# Shaping a minibinder against ATPase subunit E

Let's begin with the surface our binder covers: a largely helical, hydrophobic patch, bordered by charged side chains, on subunit E of the V/A-type H+-transporting ATPase from Neptunomonas.

Here is the target: MSQSLDIKQSASGVQELIDQIREKGVSEGKTQGSRIVEEAEQRAAWIIKQATEEAEAIKKEADANYRFVTEAGNGALALAFRDIKLKLKDELSIQFSEQLRKLVEKELQDPDTLRLLLISAVSKISIPEAPHTIALPDKTLGLNELREDPSSLERGALVELVSDTAKKMLTKGVDIRLDSNINSGFVFLLNDGEITVEVTDKSLSNMLLKHLQPRFRAILEGVVS

And here is the starting binder, three helices in 63 residues: DSDEEIKKKLKEAREAKKKGDLNLRKVLAILYLLAVNGEFDGEIAEEFIDIFFDLFFDEYFRR

The predicted pose of the binder on its target:
Amino acid sequence: MSQSLDIKQSASGVQELIDQIREKGVSEGKTQGSRIVEEAEQRAAWIIKQATEEAEAIKKEADANYRFVTEAGNGALALAFRDIKLKLKDELSIQFSEQLRKLVEKELQDPDTLRLLLISAVSKISIPEAPHTIALPDKTLGLNELREDPSSLERGALVELVSDTAKKMLTKGVDIRLDSNINSGFVFLLNDGEITVEVTDKSLSNMLLKHLQPRFRAILEGVVS
Amino acid sequence: DSDEEIKKKLKEAREAKKKGDLNLRKVLAILYLLAVNGEFDGEIAEEFIDIFFDLFFDEYFRR
Repeated sequence: MSQSLDIKQSASGVQELIDQIREKGVSEGKTQGSRIVEEAEQRAAWIIKQATEEAEAIKKEADANYRFVTEAGNGALALAFRDIKLKLKDELSIQFSEQLRKLVEKELQDPDTLRLLLISAVSKISIPEAPHTIALPDKTLGLNELREDPSSLERGALVELVSDTAKKMLTKGVDIRLDSNINSGFVFLLNDGEITVEVTDKSLSNMLLKHLQPRFRAILEGVVS
Repeated sequence: DSDEEIKKKLKEAREAKKKGDLNLRKVLAILYLLAVNGEFDGEIAEEFIDIFFDLFFDEYFRR
């Protein structure tokens, strides 16, 4: 009788031990599984964080390089454009000066223009105490006709260059000289050459350009900004 | 005398402008006289400088 009760108690105690071992094994397996998953998730998050930080660093560097190159390129283009505008203005000013010199040279071949300039020059000059000399280009129109008929020197083509007023002042001592250094116009020599009045393509062009070139340049500033 | 000559040339140039006969040669001659007489900074000079540039640009930019 008691041996049977001891067997039943012993069997119940063994089954409870088996149940406790199973519950402990399942609980420890769940805990270890949760720890493995948590560690894997933490490692995955850390890897993603490192990759994200590296990707952002690369992107920031690329953006900085793009901005640097873009700003430097824009600055270089602005300087190049400014330099082109300055060179254009300079070249147009040179062309204006060349065209003005050509116009002055052409107009000084006109006898009526020379006459008016001679009258103006004589009107401005004090009466000299020494003889006057007028230096003309060696290819002055009409001088060949005067050379072929010397008696017409005072009546020929040179008289057409002198007005009645200038003729009255000049006829008492005027010497006429040919000068190969004069391209167009004339040089009025006073006091044996100590005082000169130069009315040539060079002198008139320089005088006019002194006044006209700043005006032309100001017009260019309004057109080419 | 030179003042009267200049005034005469200026009157002739203004009449020529009204008729359309004013050209670059005539304006250049007036600018010579003004420059030689030291009057290039006056109101009269400004009138003919403006005419000069109008005629100059017309001649050299019509090509």

Every structure and outcome here comes from a model's prediction, not from an experiment. Each round alters the running best, and only predicted improvements carry forward.

## Helices 2 and 3 and the tail

Round 1 makes two replacements, L28Y and F56V. The binder's Leu28 rests against the target's Leu103, Val104 and Glu107, and its Phe56 against the target's Phe96, Gln99 and Leu103. The pair seems to diminish predicted affinity sharply, and no reliable complex emerges. Tyrosine may crowd one site, or valine underfill the other.

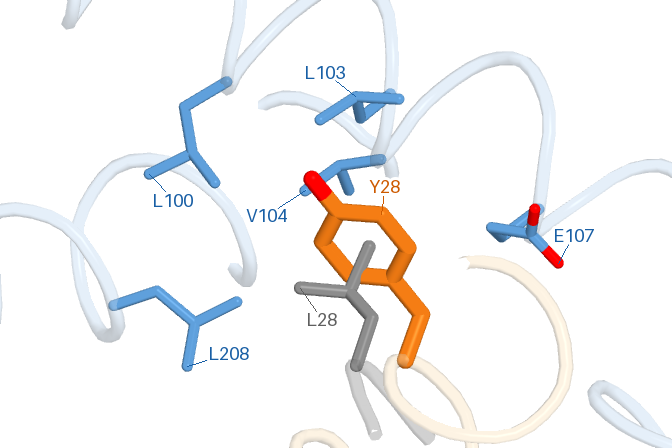
L28Y, overlaid on the earlier pose near the target's Leu103, Val104 and Glu107, with the old side chain gray, the new one orange and target residues blue. Here and below, any dashes link polar atoms that lie close in one sampled model; only those that persist from model to model count as bonds in the text.

Round 2 tries R63Q at the binder's tail, where arginine has no lasting target contact. Relative to the running best, this gives a roughly equivalent binder in the prediction. Glutamine finds no partner either, so we keep the starting design.

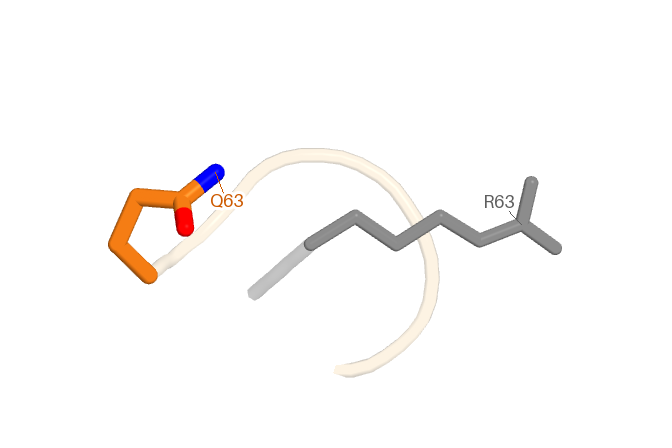
R63Q, with no target residue close enough to draw.

Round 3 combines L28A with Y32N. We have met Leu28; the binder's Tyr32 reaches the target's Val104, Thr113, Leu117, Leu204 and Leu208. Once both are introduced, the modelled interaction weakens greatly, with no trustworthy pose. Shrinking both side chains probably strips away too much hydrophobic surface.

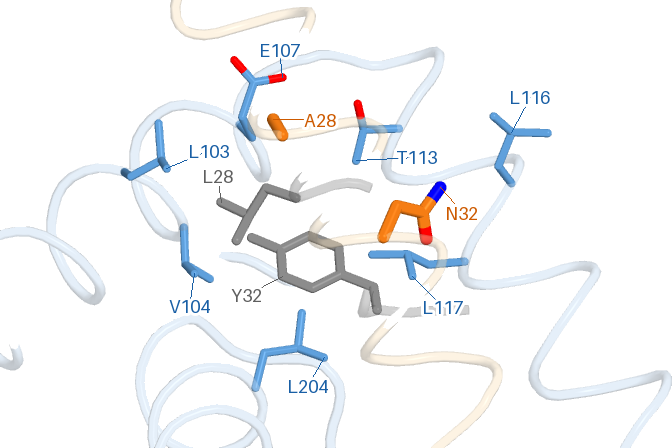
Y32N and L28A, near the target's Leu103, Val104, Leu117 and Leu204.

Round 4 pairs L28Y with K9E on helix 1, where the lysine lies against the target's Leu116. Predicted affinity appears to fall steeply, and the binder's placement becomes uncertain. Tyr28 is shared with round 1, which makes it a suspect, though it is never tested alone.

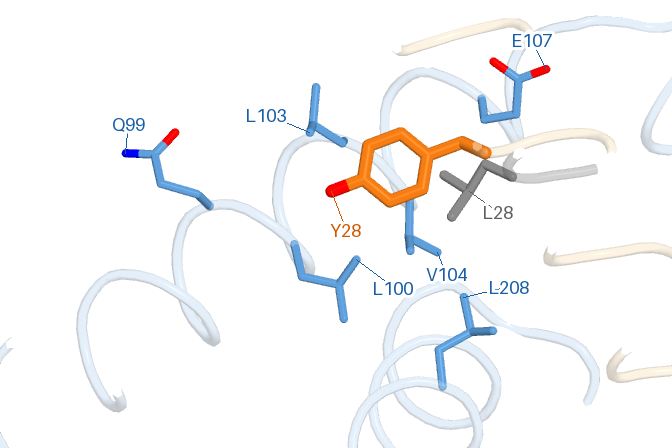
L28Y, near the target's Leu100, Leu103, Val104 and Glu107.

Round 5 is F57Y, at a ring that meets the target's Phe216 and Ile219. Against the running best, still our starting design, this is predicted to be a far poorer binder, with no dependable pose. The only addition is a hydroxyl, which may lack room or a hydrogen-bond partner among those nonpolar neighbours.

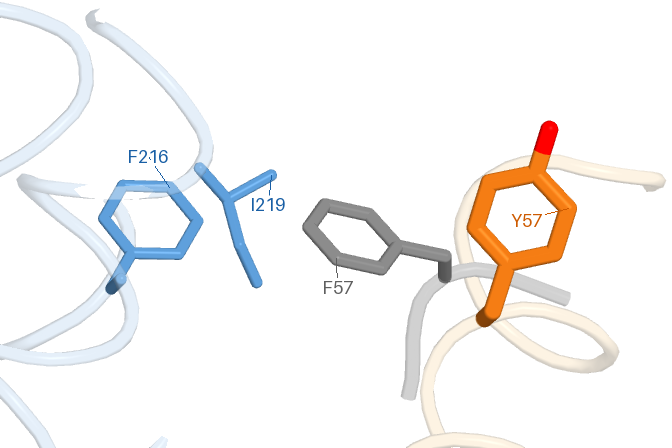
F57Y, overlaid on the earlier pose beside the target's Phe216 and Ile219.

Round 6 brings L24I, A29K and Y60F. The binder's Leu24 touches the target's Leu103, its Ala29 has no regular partner, and its Tyr60 meets the target's Gln99 and Leu103. With these in place, the computed interaction strengthens, and all three carry forward. Ile24 keeps leucine's contact, Lys29 remains unengaged, and Phe60 settles against the target's Gln95, Phe96, Gln99 and Phe216. Losing the hydroxyl may help the ring fit, but we cannot divide the credit.

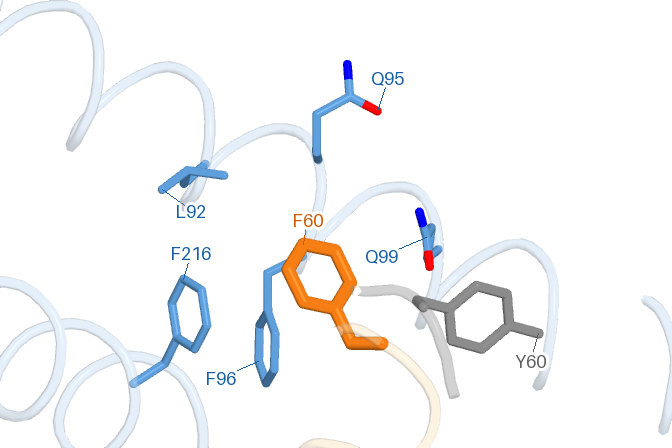
Y60F, near the target's Gln95, Phe96, Gln99 and Phe216.

## The middle of the patch and its charged rim

Round 7 is Y32M, where the binder's tyrosine now touches the target's Leu108, Thr113, Leu117 and Leu204. This seems to enhance predicted affinity, giving a new running best. Methionine lies against the target's Glu107, Leu108 and Leu117, while the binder's Lys29 gains salt bridges to the target's Asp110 and Asp112. A nonpolar, non-aromatic chain plausibly lets helix 2 seat more comfortably.

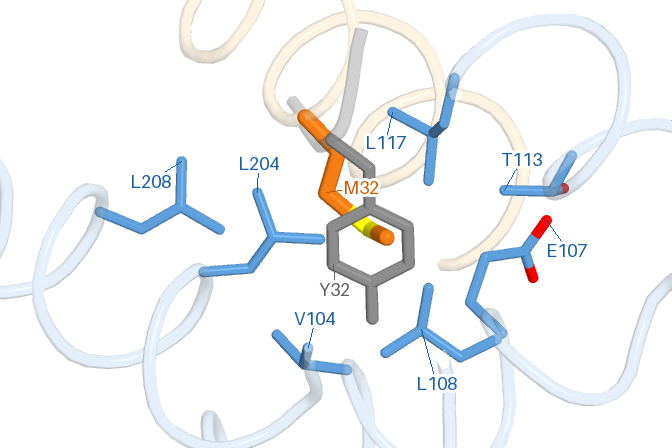
Y32M, among the target's Glu107, Leu108, Leu117 and Leu204.

Round 8 tries E46K and F52V. The binder's Glu46 forms a salt bridge with the target's Arg215, and its Phe52 covers the target's Phe96 and Leu100. The model makes this a poorer binder than the running best, so we leave it behind. Lys46 loses the bridge, and Val52 merely grazes the target's Leu212. Charge repulsion, lost packing or both could be responsible.

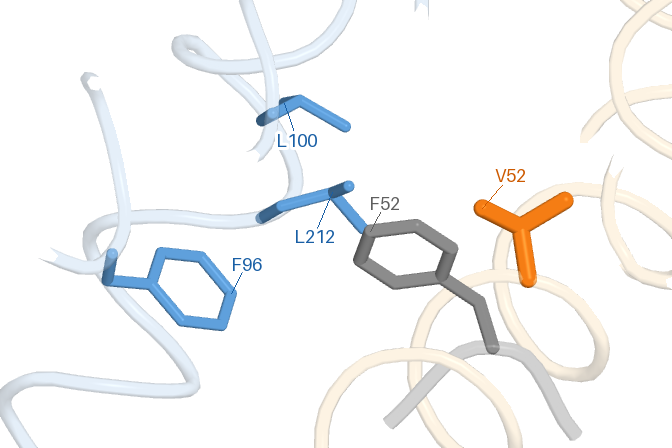
F52V, near the target's Phe96, Leu100 and Leu212.

Round 9 introduces M32H, at the methionine from round 7, and F40N, at a loop residue touching the target's Leu208, His211 and Leu212. The predicted interaction weakens drastically, leaving no credible complex. Both replacements bring polar groups to leucine-rich surfaces, where shedding water is likely costly.

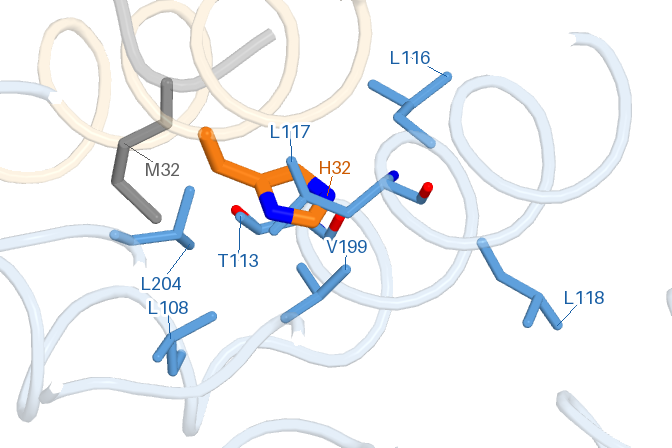
M32H, overlaid on the earlier pose near the target's Leu108, Leu117 and Leu204.

Round 10 makes D1S and R25H. The binder's Asp1 has no stable contact; its Arg25 leans on the target's Lys106 and forms a salt bridge with the target's Glu107. Together they seem to raise computed affinity, and both join the running best. Ser1 stays free, while His25 touches both of arginine's partners and hydrogen-bonds to the glutamate. Histidine may fit this rim neatly, but its effect is not isolated.

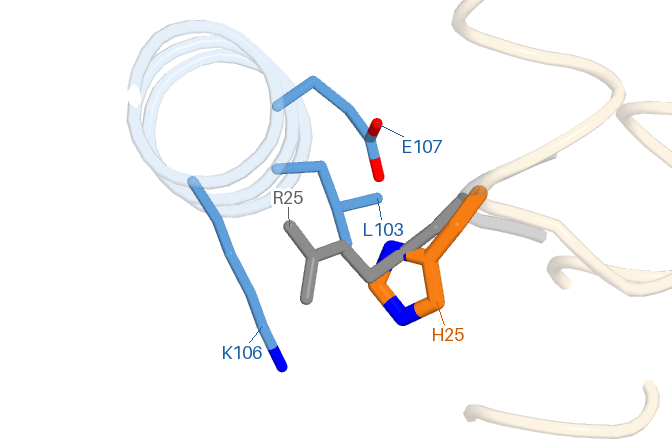
R25H, beside the target's Leu103, Lys106 and Glu107.

Round 11 combines H25R, K29A and M32L. Alongside His25, the binder's Lys29 bridges to the target's Asp110 and Asp112, and its Met32 touches the target's Val104, Glu107, Leu108, Leu117 and Leu204. The result is predicted to bind about as well as the running best, which stays. Arg25 regains its salt bridge, Ala29 gives up lysine's, and Leu32 meets the target's Val104, Glu107, Leu204 and Leu208. Leucine apparently suits this hydrophobic site too, though gains and losses could be cancelling.

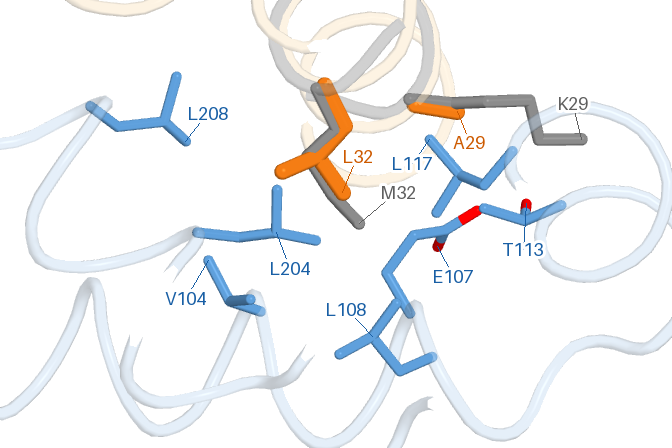
M32L and K29A, near the target's Val104, Glu107, Leu204 and Leu208.

## Helix 3 and its neighbours

Round 12 is R62N, at a binder position with no consistent target contact. Once it is introduced, the modelled interaction persists essentially unaltered. Asparagine also stays clear of the target, and we keep arginine.

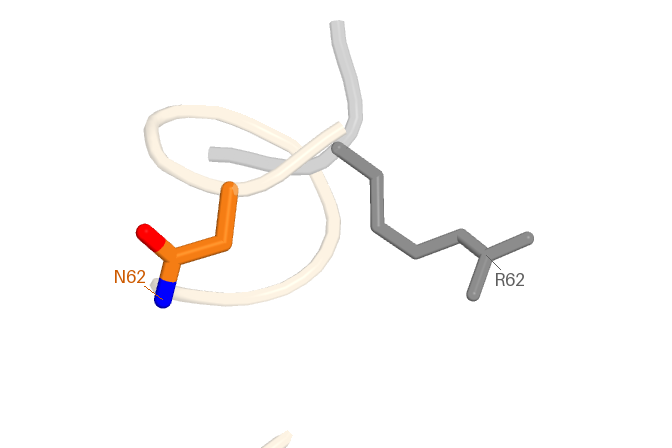
R62N, with no target residue within drawing range.

Round 13 tests E46Q, at the glutamate paired with the target's Arg215. This seems to leave predicted affinity intact, and is not adopted. Glutamine only brushes the arginine, so that bridge looks dispensable, perhaps because the binder's Asp50 supplies another. Round 8's loss therefore more likely reflects the positive charge or the missing Phe52 ring.

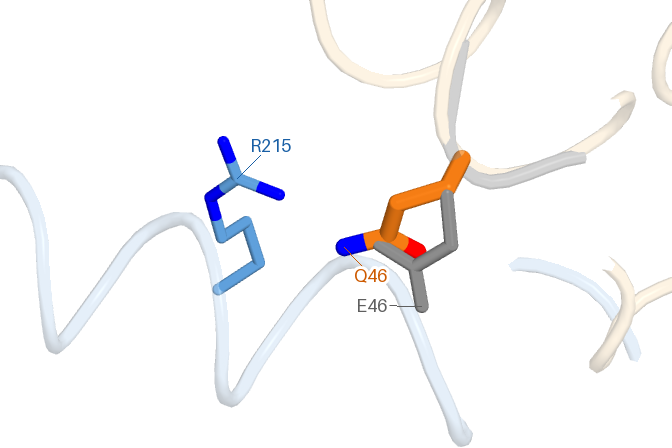
E46Q, beside the target's Arg215.

Round 14 makes A35S, F40M and F53L. The binder's Ala35 skims the target's Met207 and Leu208, Phe40 sits as in round 9, and Phe53 nestles among the target's Phe96, Leu212, Arg215, Phe216 and Ile219. The prediction is a binder comparable to the running best, which stands. Ser35 remains marginal, Met40 holds the target's Leu208 and His211, and Leu53 keeps all the ring's partners. Hydrophobic bulk may matter more than aromaticity at 40 and 53.

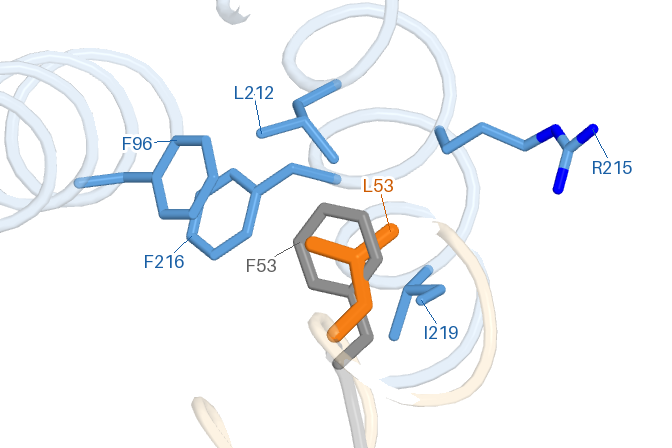
F53L, among the target's Phe96, Leu212, Arg215, Phe216 and Ile219.

## Across the hydrophobic face

Round 15 tries S2H, L28W and V36D. The binder's Ser2 touches the target's Ile119, Leu28 occupies its original site, and Val36 meets the target's Leu117, Ser120 and Ala121. With these introduced, the computed interaction weakens severely. His2 disengages, and helix 1 loses the target's Leu116. Trp28 extends to the target's Thr113 and Leu208, while Asp36 trades packing for a hydrogen bond to the target's Ser120 and a salt bridge to its Lys124. New contacts need not help: the large ring or the charge may disturb the fit.

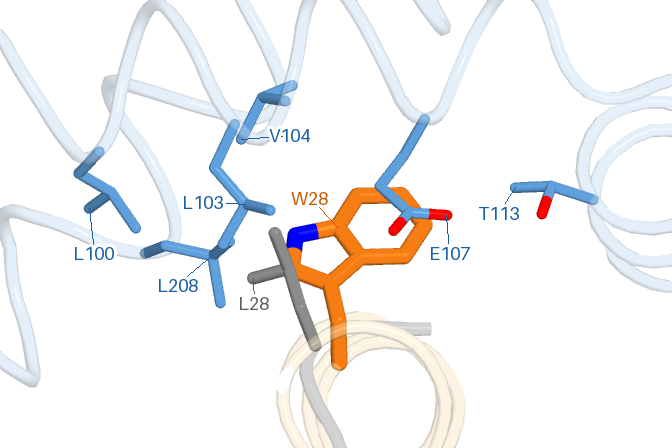
L28W, near the target's Leu103, Val104, Thr113 and Leu208.

Round 16 pairs M32N with F53Y, at the hydrophobic sites described in rounds 11 and 14. Predicted affinity appears to drop heavily, and no convincing pose remains. Both add polarity, and Asn32 also featured in round 3's loss, so we cannot single out the hydroxyl.

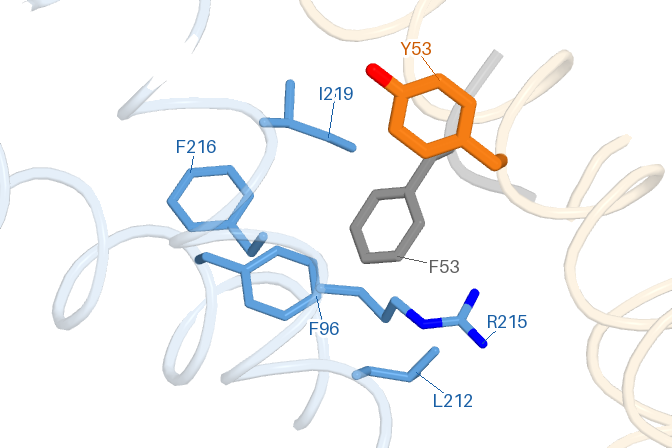
F53Y, overlaid on the earlier pose near the target's Phe96, Leu212 and Phe216.

## What this target wants

The overall best comes from round 10 and carries D1S, L24I, R25H, A29K, Y32M and Y60F. It is predicted to bind far better than the start, with a confidently modelled interface.

Its sequence is: SSDEEIKKKLKEAREAKKKGDLNIHKVLKILMLLAVNGEFDGEIAEEFIDIFFDLFFDEFFRR

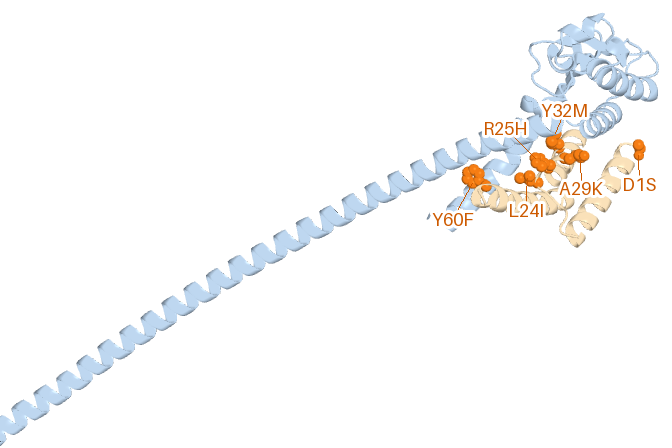
The final complex, with the target pale blue, the binder pale orange and side chains differing from the start as orange spheres.

The predictions favor a continuous hydrophobic face. On binder helix 2, that means leucine at 28, methionine or perhaps leucine at 32, and valine at 36, covering the target's Leu103, Val104, Leu108 and Leu117. Binder position 40 suits phenylalanine or methionine. On helix 3, phenylalanines at 52, 53, 56, 57 and 60 cover the region around the target's Phe96 and Phe216, with leucine tolerated at 53.

The rim is more forgiving. The favored design sets His25 against the target's Glu107, Lys29 against its Asp110 and Asp112, and acidic residues against its Arg215, though glutamine also serves at 46. Binder positions 62 and 63 seem to matter little.

The predictions disfavor tyrosine at 57 and, on the evidence of combined replacements only, polar groups at 32, 36, 40 or 53, large rings or alanine at 28, and valine at 52 or 56.